The starting design was a 65-residue helical minibinder that lay against a Sel1 repeat family protein from Methanomassiliicoales, mainly by way of its first helix. All structures and outcomes described here were computed, and would need confirming by experiment.

Target sequence: MIYKDIDEMKARADEGVIDAMVQLGMSYLYGYGVEKDYVQAFIYLQDAAIRNDGEAQLHLGKMYENGWGIKKDPWTAYSLYRRSYKARAEGSRKALGNILDKLADEIQVTGHLTICDDFTITACCEKLREYIRMGRIIPFEDDDGSNFYISNQTRDVLLHECPFCGEGIIRIGKE

Starting binder sequence: MEDKKYLKEFAKNIIKFIIRYYDLDPKDEKDVEKFLAILKKYFGSRSKKYKKVYEAAIKYFKKIN

The two are predicted to dock like this:
Amino acid sequence: MIYKDIDEMKARADEGVIDAMVQLGMSYLYGYGVEKDYVQAFIYLQDAAIRNDGEAQLHLGKMYENGWGIKKDPWTAYSLYRRSYKARAEGSRKALGNILDKLADEIQVTGHLTICDDFTITACCEKLREYIRMGRIIPFEDDDGSNFYISNQTRDVLLHECPFCGEGIIRIGKE
Amino acid sequence: MEDKKYLKEFAKNIIKFIIRYYDLDPKDEKDVEKFLAILKKYFGSRSKKYKKVYEAAIKYFKKIN
Repeated sequence: MIYKDIDEMKARADEGVIDAMVQLGMSYLYGYGVEKDYVQAFIYLQDAAIRNDGEAQLHLGKMYENGWGIKKDPWTAYSLYRRSYKARAEGSRKALGNILDKLADEIQVTGHLTICDDFTITACCEKLREYIRMGRIIPFEDDDGSNFYISNQTRDVLLHECPFCGEGIIRIGKE
Repeated sequence: MEDKKYLKEFAKNIIKFIIRYYDLDPKDEKDVEKFLAILKKYFGSRSKKYKKVYEAAIKYFKKIN
């Protein structure tokens, strides 16, 4: 899609044209023809991402991964990259693989399965850490706090304990 | 016609983003005023489309306070 200027992009985005939302959001994110504005970037990319646009999900994921306008949240970035990959967005496979490797490499195997509000995770065993690396077990923040889920192509199922060693989940909240 | 689910998800995400971006305490009265001013800045002169998101964000912000 080619737009004449930022004002045309805004007009089309306000009419609900998803591509205009994506291009406008990226323009604010990277400073293409406008001064960077991470709030505006988030607004338009979030709108398009909720509507399942894979490119929006990819770039919104980059905001969370790199801390652009928001505190780093690599597990939210992972979730967005997974959706982007399912939507077949260009670059999403590489982004998804890279974030999984980073996250799994930073998880220490301690004998305890813990998850903190700041996205700090320890694994109870090597096999659990490898299932996280594979994207088969996903940590996720929901309305009830941070939990682990078994993920497959069609659904995520709440994990009550490690399926390999039986270790319970220790949740560490902050005030 | 916008889905109620869409408005709820967008509103919750916008509230969370603004609070974190501006490092606001939703229990601090001055920060509540700042949040509302910021929300108005980004949505208050927007098209009819984002007016519903603005109203939903106000509603859900009150629920967490």

Along that helix, binder Tyr6, Glu9 and Phe10 gathered around target Ile50, while binder Ile14, Phe17, Tyr21 and Tyr22 covered a largely hydrophobic surface formed by target Tyr38, Val39, Phe42, Ile43, Gly69 and Ile70. From the second helix, binder Tyr42 and Phe43 closed in on target Ile43. Binder Arg46, Ser47, Lys49 and Tyr50, in the following loop and third helix, faced a more polar patch around target Asp14, Tyr44 and Asp47. Each round was built on and compared with the reference, the best design up to that point.

Round 1, K16I+F17W, scored level with the starting design. In the first helix, Ile16 gave up the lysine's salt bridge to target Glu141. Trp17 stayed against target Val39, Phe42 and Ile70 and hydrogen-bonded to the Gly69 backbone. A larger aromatic seemed tolerable, although the substitutions could have offset each other. Neither was kept.

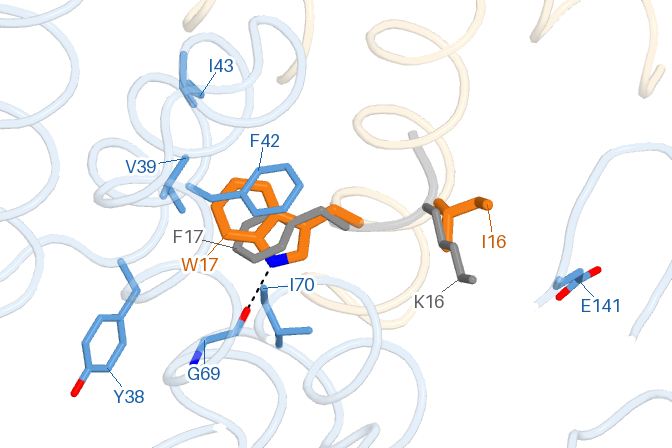
K16I+F17W near target Val39, Phe42, Gly69, Ile70 and Glu141, with old side chains in gray, new ones in orange and target residues in blue. Each close-up shows one of several predicted models, with close polar atoms joined by dashes; the text counts only contacts that most of the models share.

Round 2 tried K49A in the third helix, and the ranking hardly moved. Lys49 had formed a salt bridge with target Asp47 and a hydrogen bond to the Ala13 backbone, but also sat near target Arg51. Alanine made no lasting contact, so relief from repulsion may have balanced the lost bonds. Lys49 stayed.

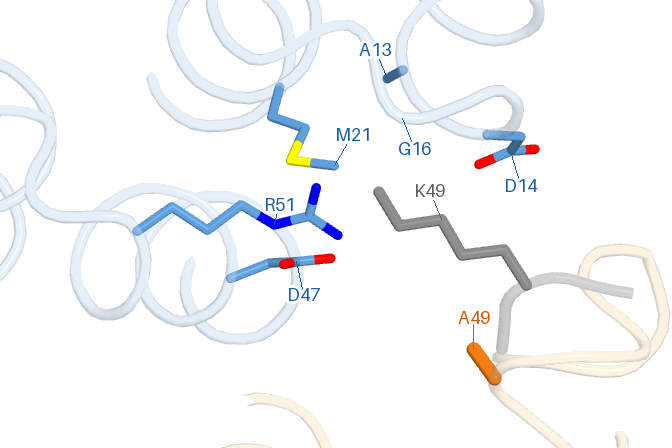
K49A beside target Ala13, Asp14, Asp47 and Arg51.

In round 3, F10H+F17Y ranked lower than the reference and was dropped. His10 retained the phenylalanine's neighbors and added a hydrogen bond to target Gln46, while Tyr17 bonded to the backbone of target Tyr38 and Gly69. Burying polar groups means stripping away their water, a cost the new bonds may not have repaid.

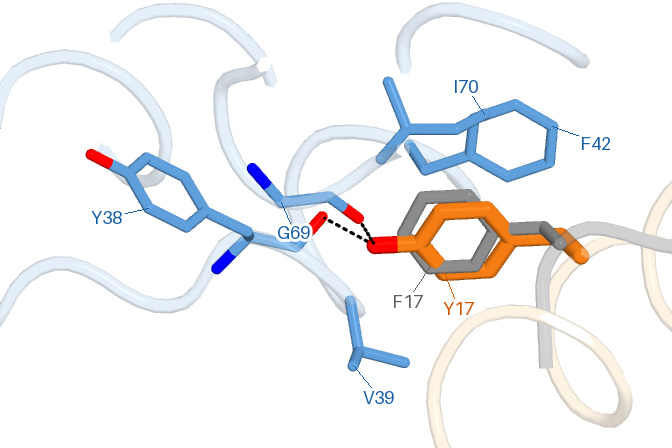
F17Y among target Tyr38, Val39, Phe42, Gly69 and Ile70.

Y42F, in round 4, scored about the same as the reference and was not adopted. Both rings rested on target Val39, Gln40 and Ile43, which suggested that the hydroxyl contributed little at this second-helix position.

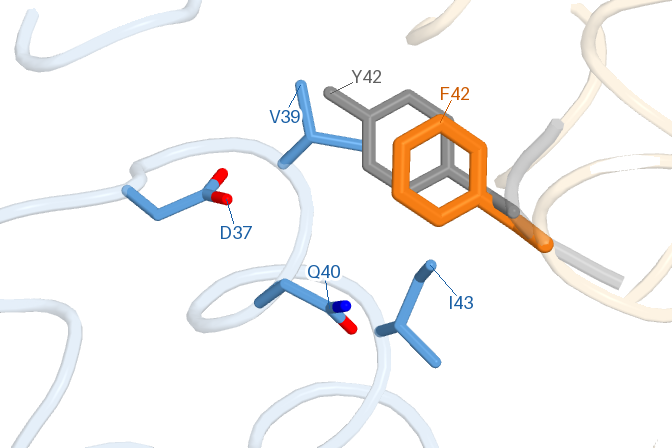
Y42F with target Val39, Gln40 and Ile43.

Round 5 introduced F43L+K48D, which scored above the starting design and became the reference. Leu43 lay against target Ile43 as the phenylalanine had, and binder position 48 had no stable target contact before or after. Leucine may have fitted more easily, or aspartate may have stabilized the start of the third helix, where negative charge is often favorable. Their contributions could not be separated.

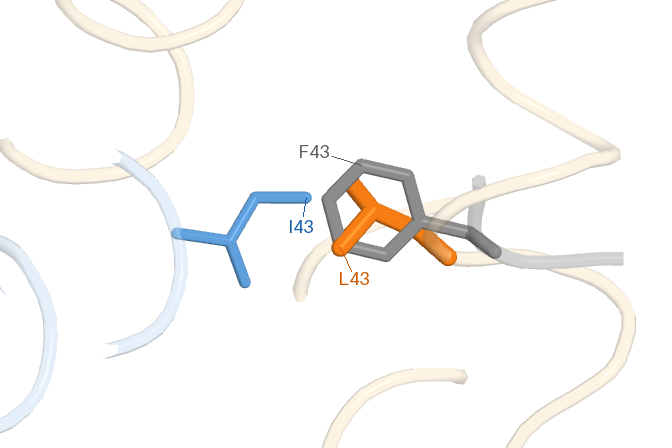
F43L next to target Ile43.

With L43M in round 6, the design ranked alongside the new reference. Methionine met the same target Ile43, so either flexible or branched aliphatic side chains appeared to serve. Leu43 was retained.

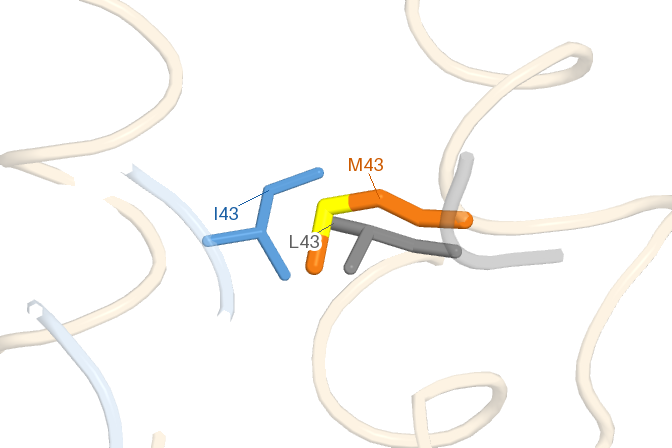
L43M next to target Ile43.

Round 7, E2W, left the ranking essentially unchanged and was set aside. Near the binder's amino terminus, Glu2 had only grazed target Arg51, and tryptophan found no steady partner for its large ring.

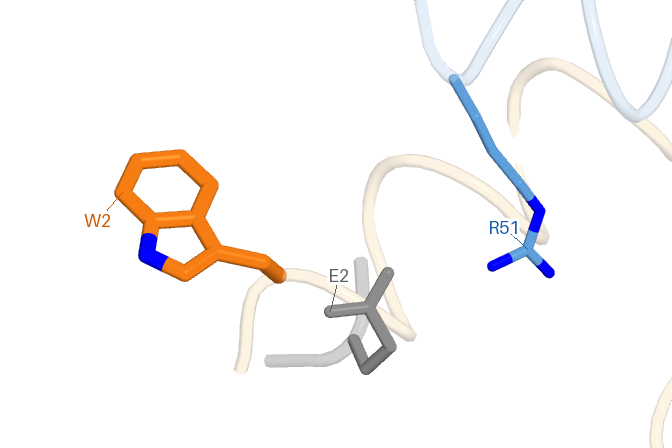
E2W and target Arg51.

K8D likewise scored on a par with the reference in round 8. Lys8, in the first helix, had been at the limit of contact with target Asp143, and aspartate made no persistent contact. The position seemed peripheral, and lysine remained.

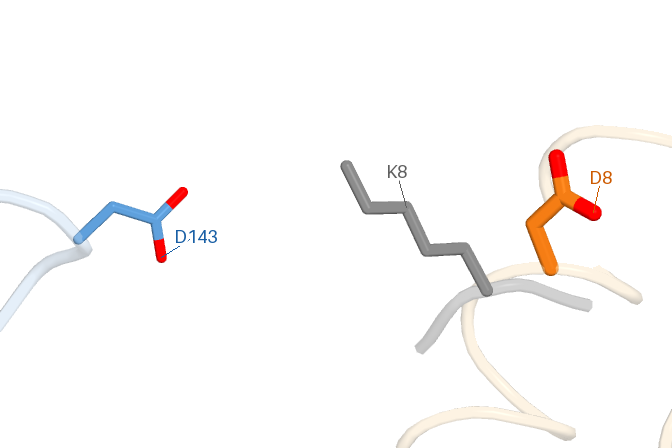
K8D and target Asp143.

In round 9, E2M scored below the reference and was discarded. Like tryptophan, methionine lost the glancing contact with target Arg51. Elsewhere, binder Tyr22 left target Val39 and binder Arg46 lost its hydrogen bond to target Tyr44, but the local contacts did not explain why methionine fared worse than tryptophan.

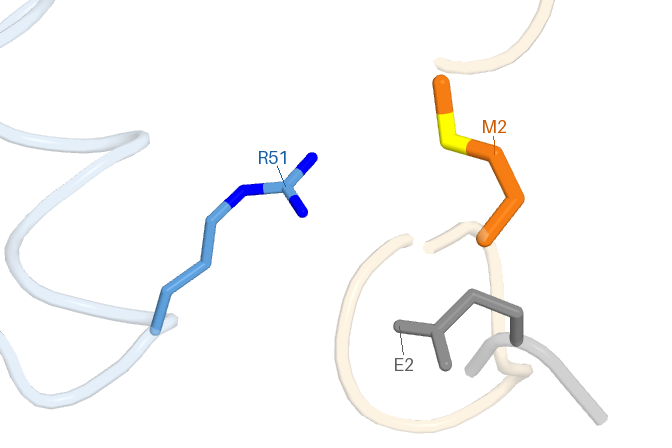
E2M and target Arg51.

Round 10 combined F17I+R46K and ranked lower. Ile17 still reached target Phe42, Gly69 and Ile70, but no longer Tyr38 or Val39. In the binder loop, Arg46 had made a salt bridge to target Asp14 and hydrogen bonds to target Gln40 and Tyr44, whereas lysine only brushed the latter pair. Losing either the broad ring or the guanidinium group could have been responsible, and both substitutions were rejected.

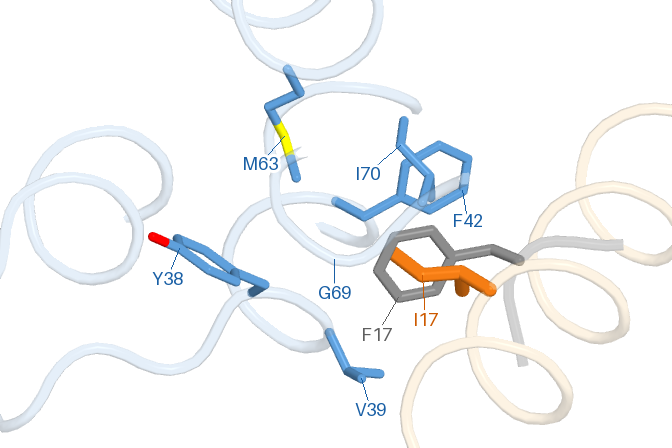
F17I among target Tyr38, Val39, Phe42, Gly69 and Ile70.

S45H ranked higher in round 11 and was carried forward. Ser45, in the same loop, had no regular partner, while the longer histidine hydrogen-bonded to target Asp14. Its binder neighbor Arg46 also gained packing against target Asp14 and a salt bridge to target Asp47. The benefit plausibly came from the loop as a whole engaging this acidic patch more closely.

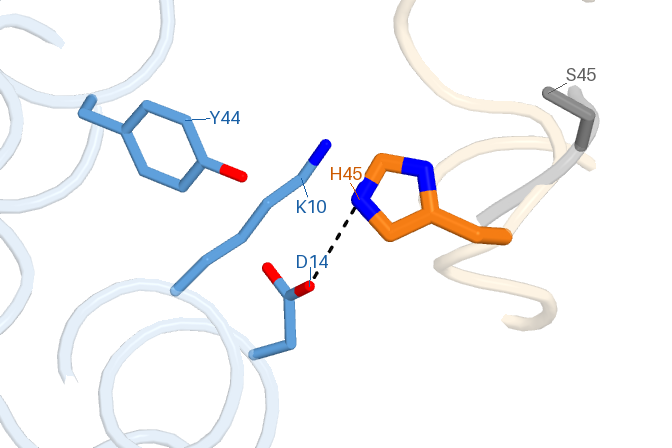
S45H near target Lys10, Asp14 and Tyr44.

Round 12, F10M+Y42K, scored below the updated reference and was not kept. Met10 remained on target Asp47 and Ile50 and also touched Gln46. Lys42 gained a salt bridge to target Asp37 but lost the tyrosine's contact with target Ile43, and binder His45 let go of target Asp14. An exposed charge pair may have been a poor exchange for ring packing, though methionine could also have contributed.

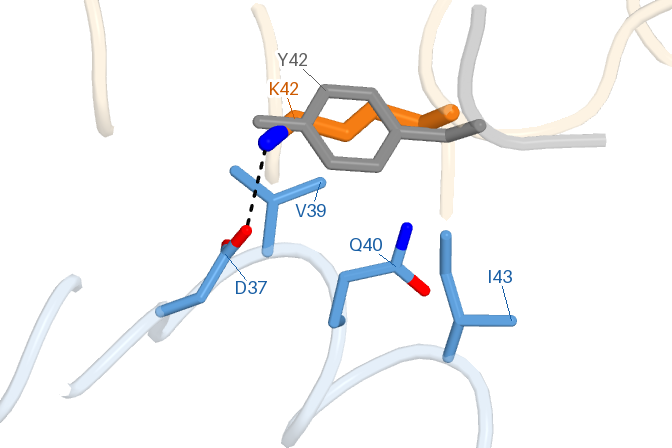
Y42K with target Asp37, Val39, Gln40 and Ile43.

In round 13, E9R+Y42H also ranked lower, leaving the reference in place. Arg9 still lay on target Ile50 but brought positive charge close to target Arg83. His42 hydrogen-bonded to target Gln40 and, like lysine, failed to reach target Ile43. Repulsion and reduced hydrophobic cover were both plausible causes.

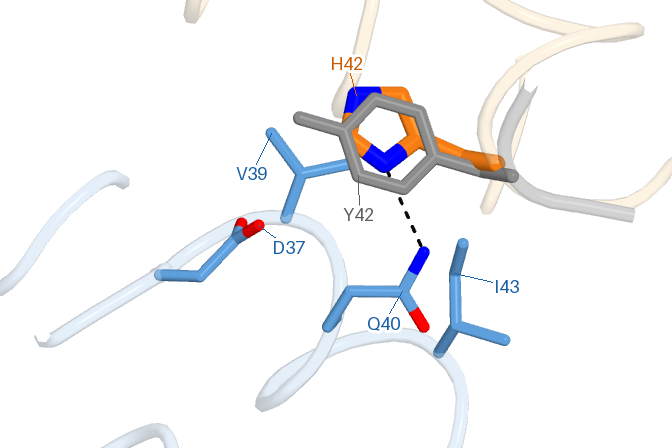
Y42H with target Asp37, Val39, Gln40 and Ile43.

Round 14 brought R20Y+D23N, which scored above the reference and replaced it. By this stage Arg20, late in the first helix, only skimmed target Lys71, whereas Tyr20 lay across target Gly69, Ile70 and Lys71. Binder loop position 23 held no steady contact as either residue. Binder Phe10 also regained target Ile43 and Gln46, although the bond from binder His45 to target Asp14 disappeared. The ring's fit against the target loop was the most visible explanation, but it was not tested alone.

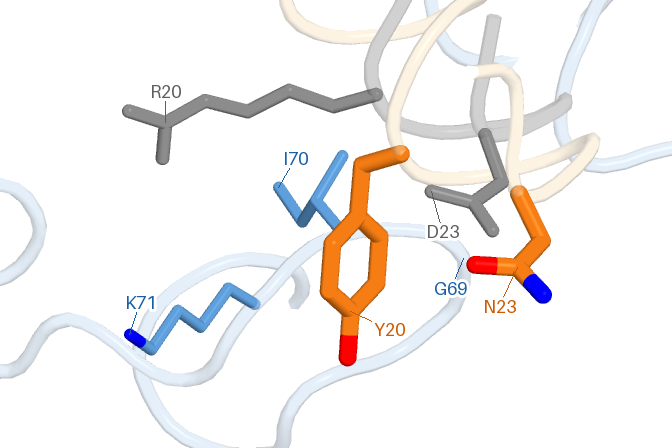
R20Y+D23N with target Gly69, Ile70 and Lys71.

F10L, in round 15, roughly tied with that reference and was not taken up. Leucine preserved the packing against target Gln46, Asp47 and Ile50 while losing target Ile43. An aromatic ring therefore seemed dispensable at binder position 10 when another suitable nonpolar group filled the space.

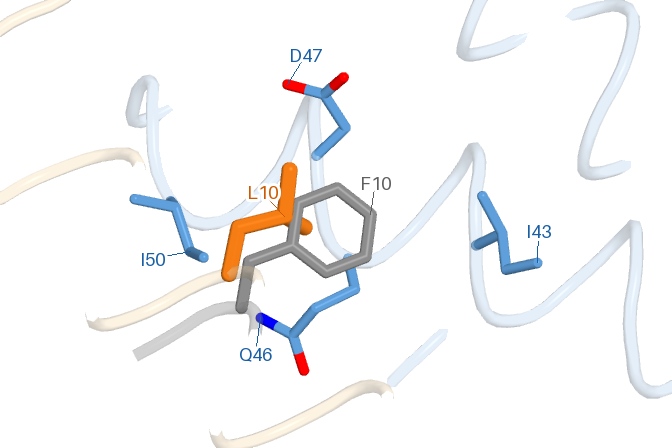
F10L against target Ile43, Gln46, Asp47 and Ile50.

Round 16, F10H+F17L, scored far below the reference and was dropped. His10 kept the old packing and added hydrogen bonds to target Gln46 and the Ile43 backbone, while Leu17 lost touch with target Tyr38 and Gly69. A polar ring at one site and an underfilled surface at the other may have compounded each other.

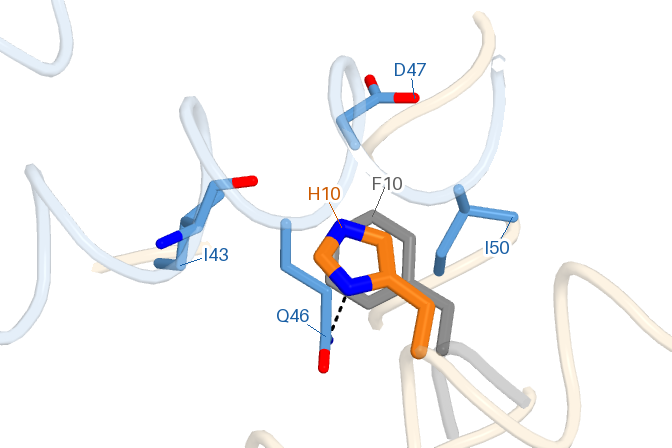
F10H against target Ile43, Gln46, Asp47 and Ile50.

With N13D+Y20R in round 17, the design ranked lower, and the reference stood. Asp13 stayed on target Phe42 and Gln46, adding a hydrogen bond to the latter. The restored Arg20 scarcely reached target Ile70, and binder Ile14 came away from target Phe42 and Ile43. This was consistent with a useful role for Tyr20, although the new charge at position 13 might also have carried a cost.

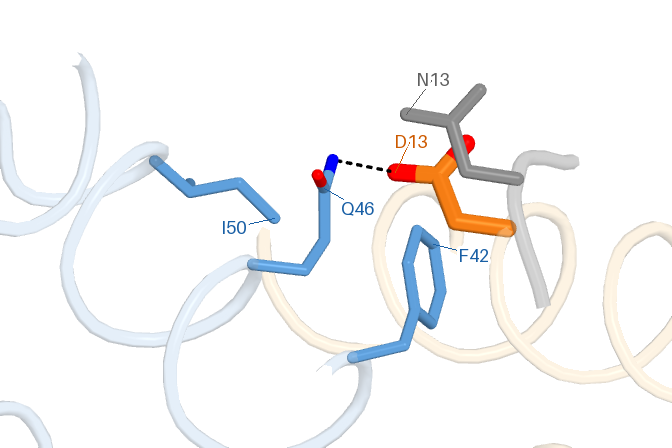
N13D near target Phe42, Gln46 and Ile50.

Round 18 tested F17Y alone, and it ranked far lower than the reference. Tyrosine retained most of the phenylalanine's packing and hydrogen-bonded to the backbone of target Tyr38, Val39 and Gly69. Since the only addition was a hydroxyl at the ring's tip, crowding or the cost of burying that group probably outweighed its bonds. The tryptophan tolerated earlier carried its polar group on the side of the ring instead. Phe17 was kept.

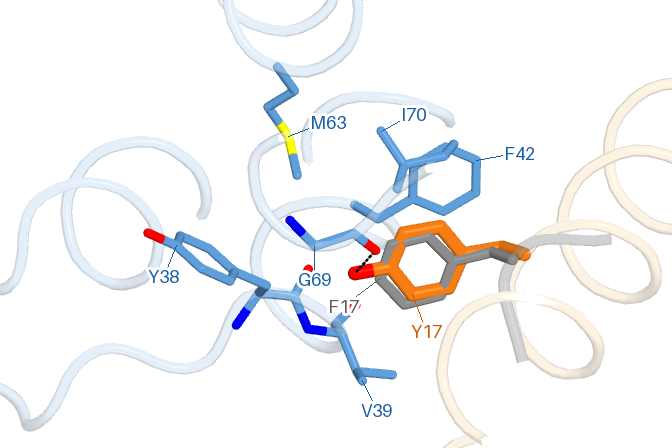
F17Y among target Tyr38, Val39, Phe42, Met63, Gly69 and Ile70.

The best design overall was the round 14 reference, carrying F43L+K48D, S45H and R20Y+D23N. It scored far above the starting design, and its interface was predicted with confidence.

Final binder sequence: MEDKKYLKEFAKNIIKFIIYYYNLDPKDEKDVEKFLAILKKYLGHRSDKYKKVYEAAIKYFKKIN

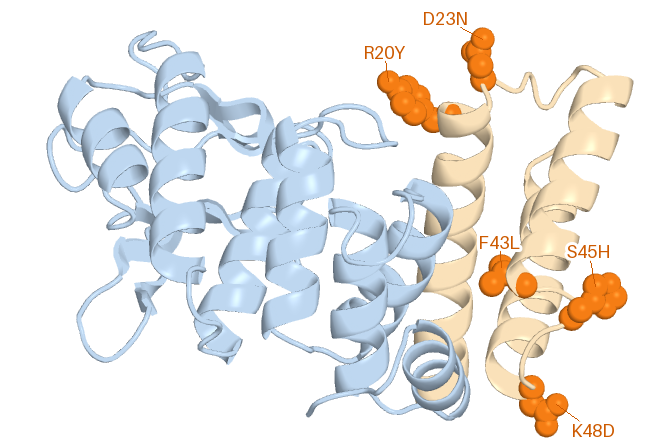
The final complex, with the target in pale blue, the binder in pale orange and side chains that differ from the start as orange spheres.

Taken together, the predictions favored a binder that covered target Val39, Phe42, Ile43 and the loop from Gly69 to Lys71 with closely fitting hydrophobic and aromatic side chains. Binder position 17 was best served by phenylalanine, with tryptophan a possible alternative, and was supported by Ile14, Tyr21 and Tyr22. Position 10 accepted phenylalanine or leucine, position 42 tyrosine or phenylalanine, and position 43 leucine or methionine. Tyrosine was favored at position 20, in company with Asn23, just as Leu43 arrived with Asp48.

On the polar side, around target Asp14, Tyr44 and Asp47, the favored binder loop held His45 and Arg46, though the histidine's own hydrogen bond did not persist. Binder Tyr6 and Tyr50 both hydrogen-bonded to target Asp47 but were never varied. The clearest thing to avoid was tyrosine at binder position 17. Paired substitutions also argued, less directly, against aliphatic residues there, histidine at 10, lysine or histidine at 42, and positive charge near target Arg83. Added hydrogen bonds and salt bridges often accompanied lower rankings, so on their own they were a poor guide to predicted binding strength.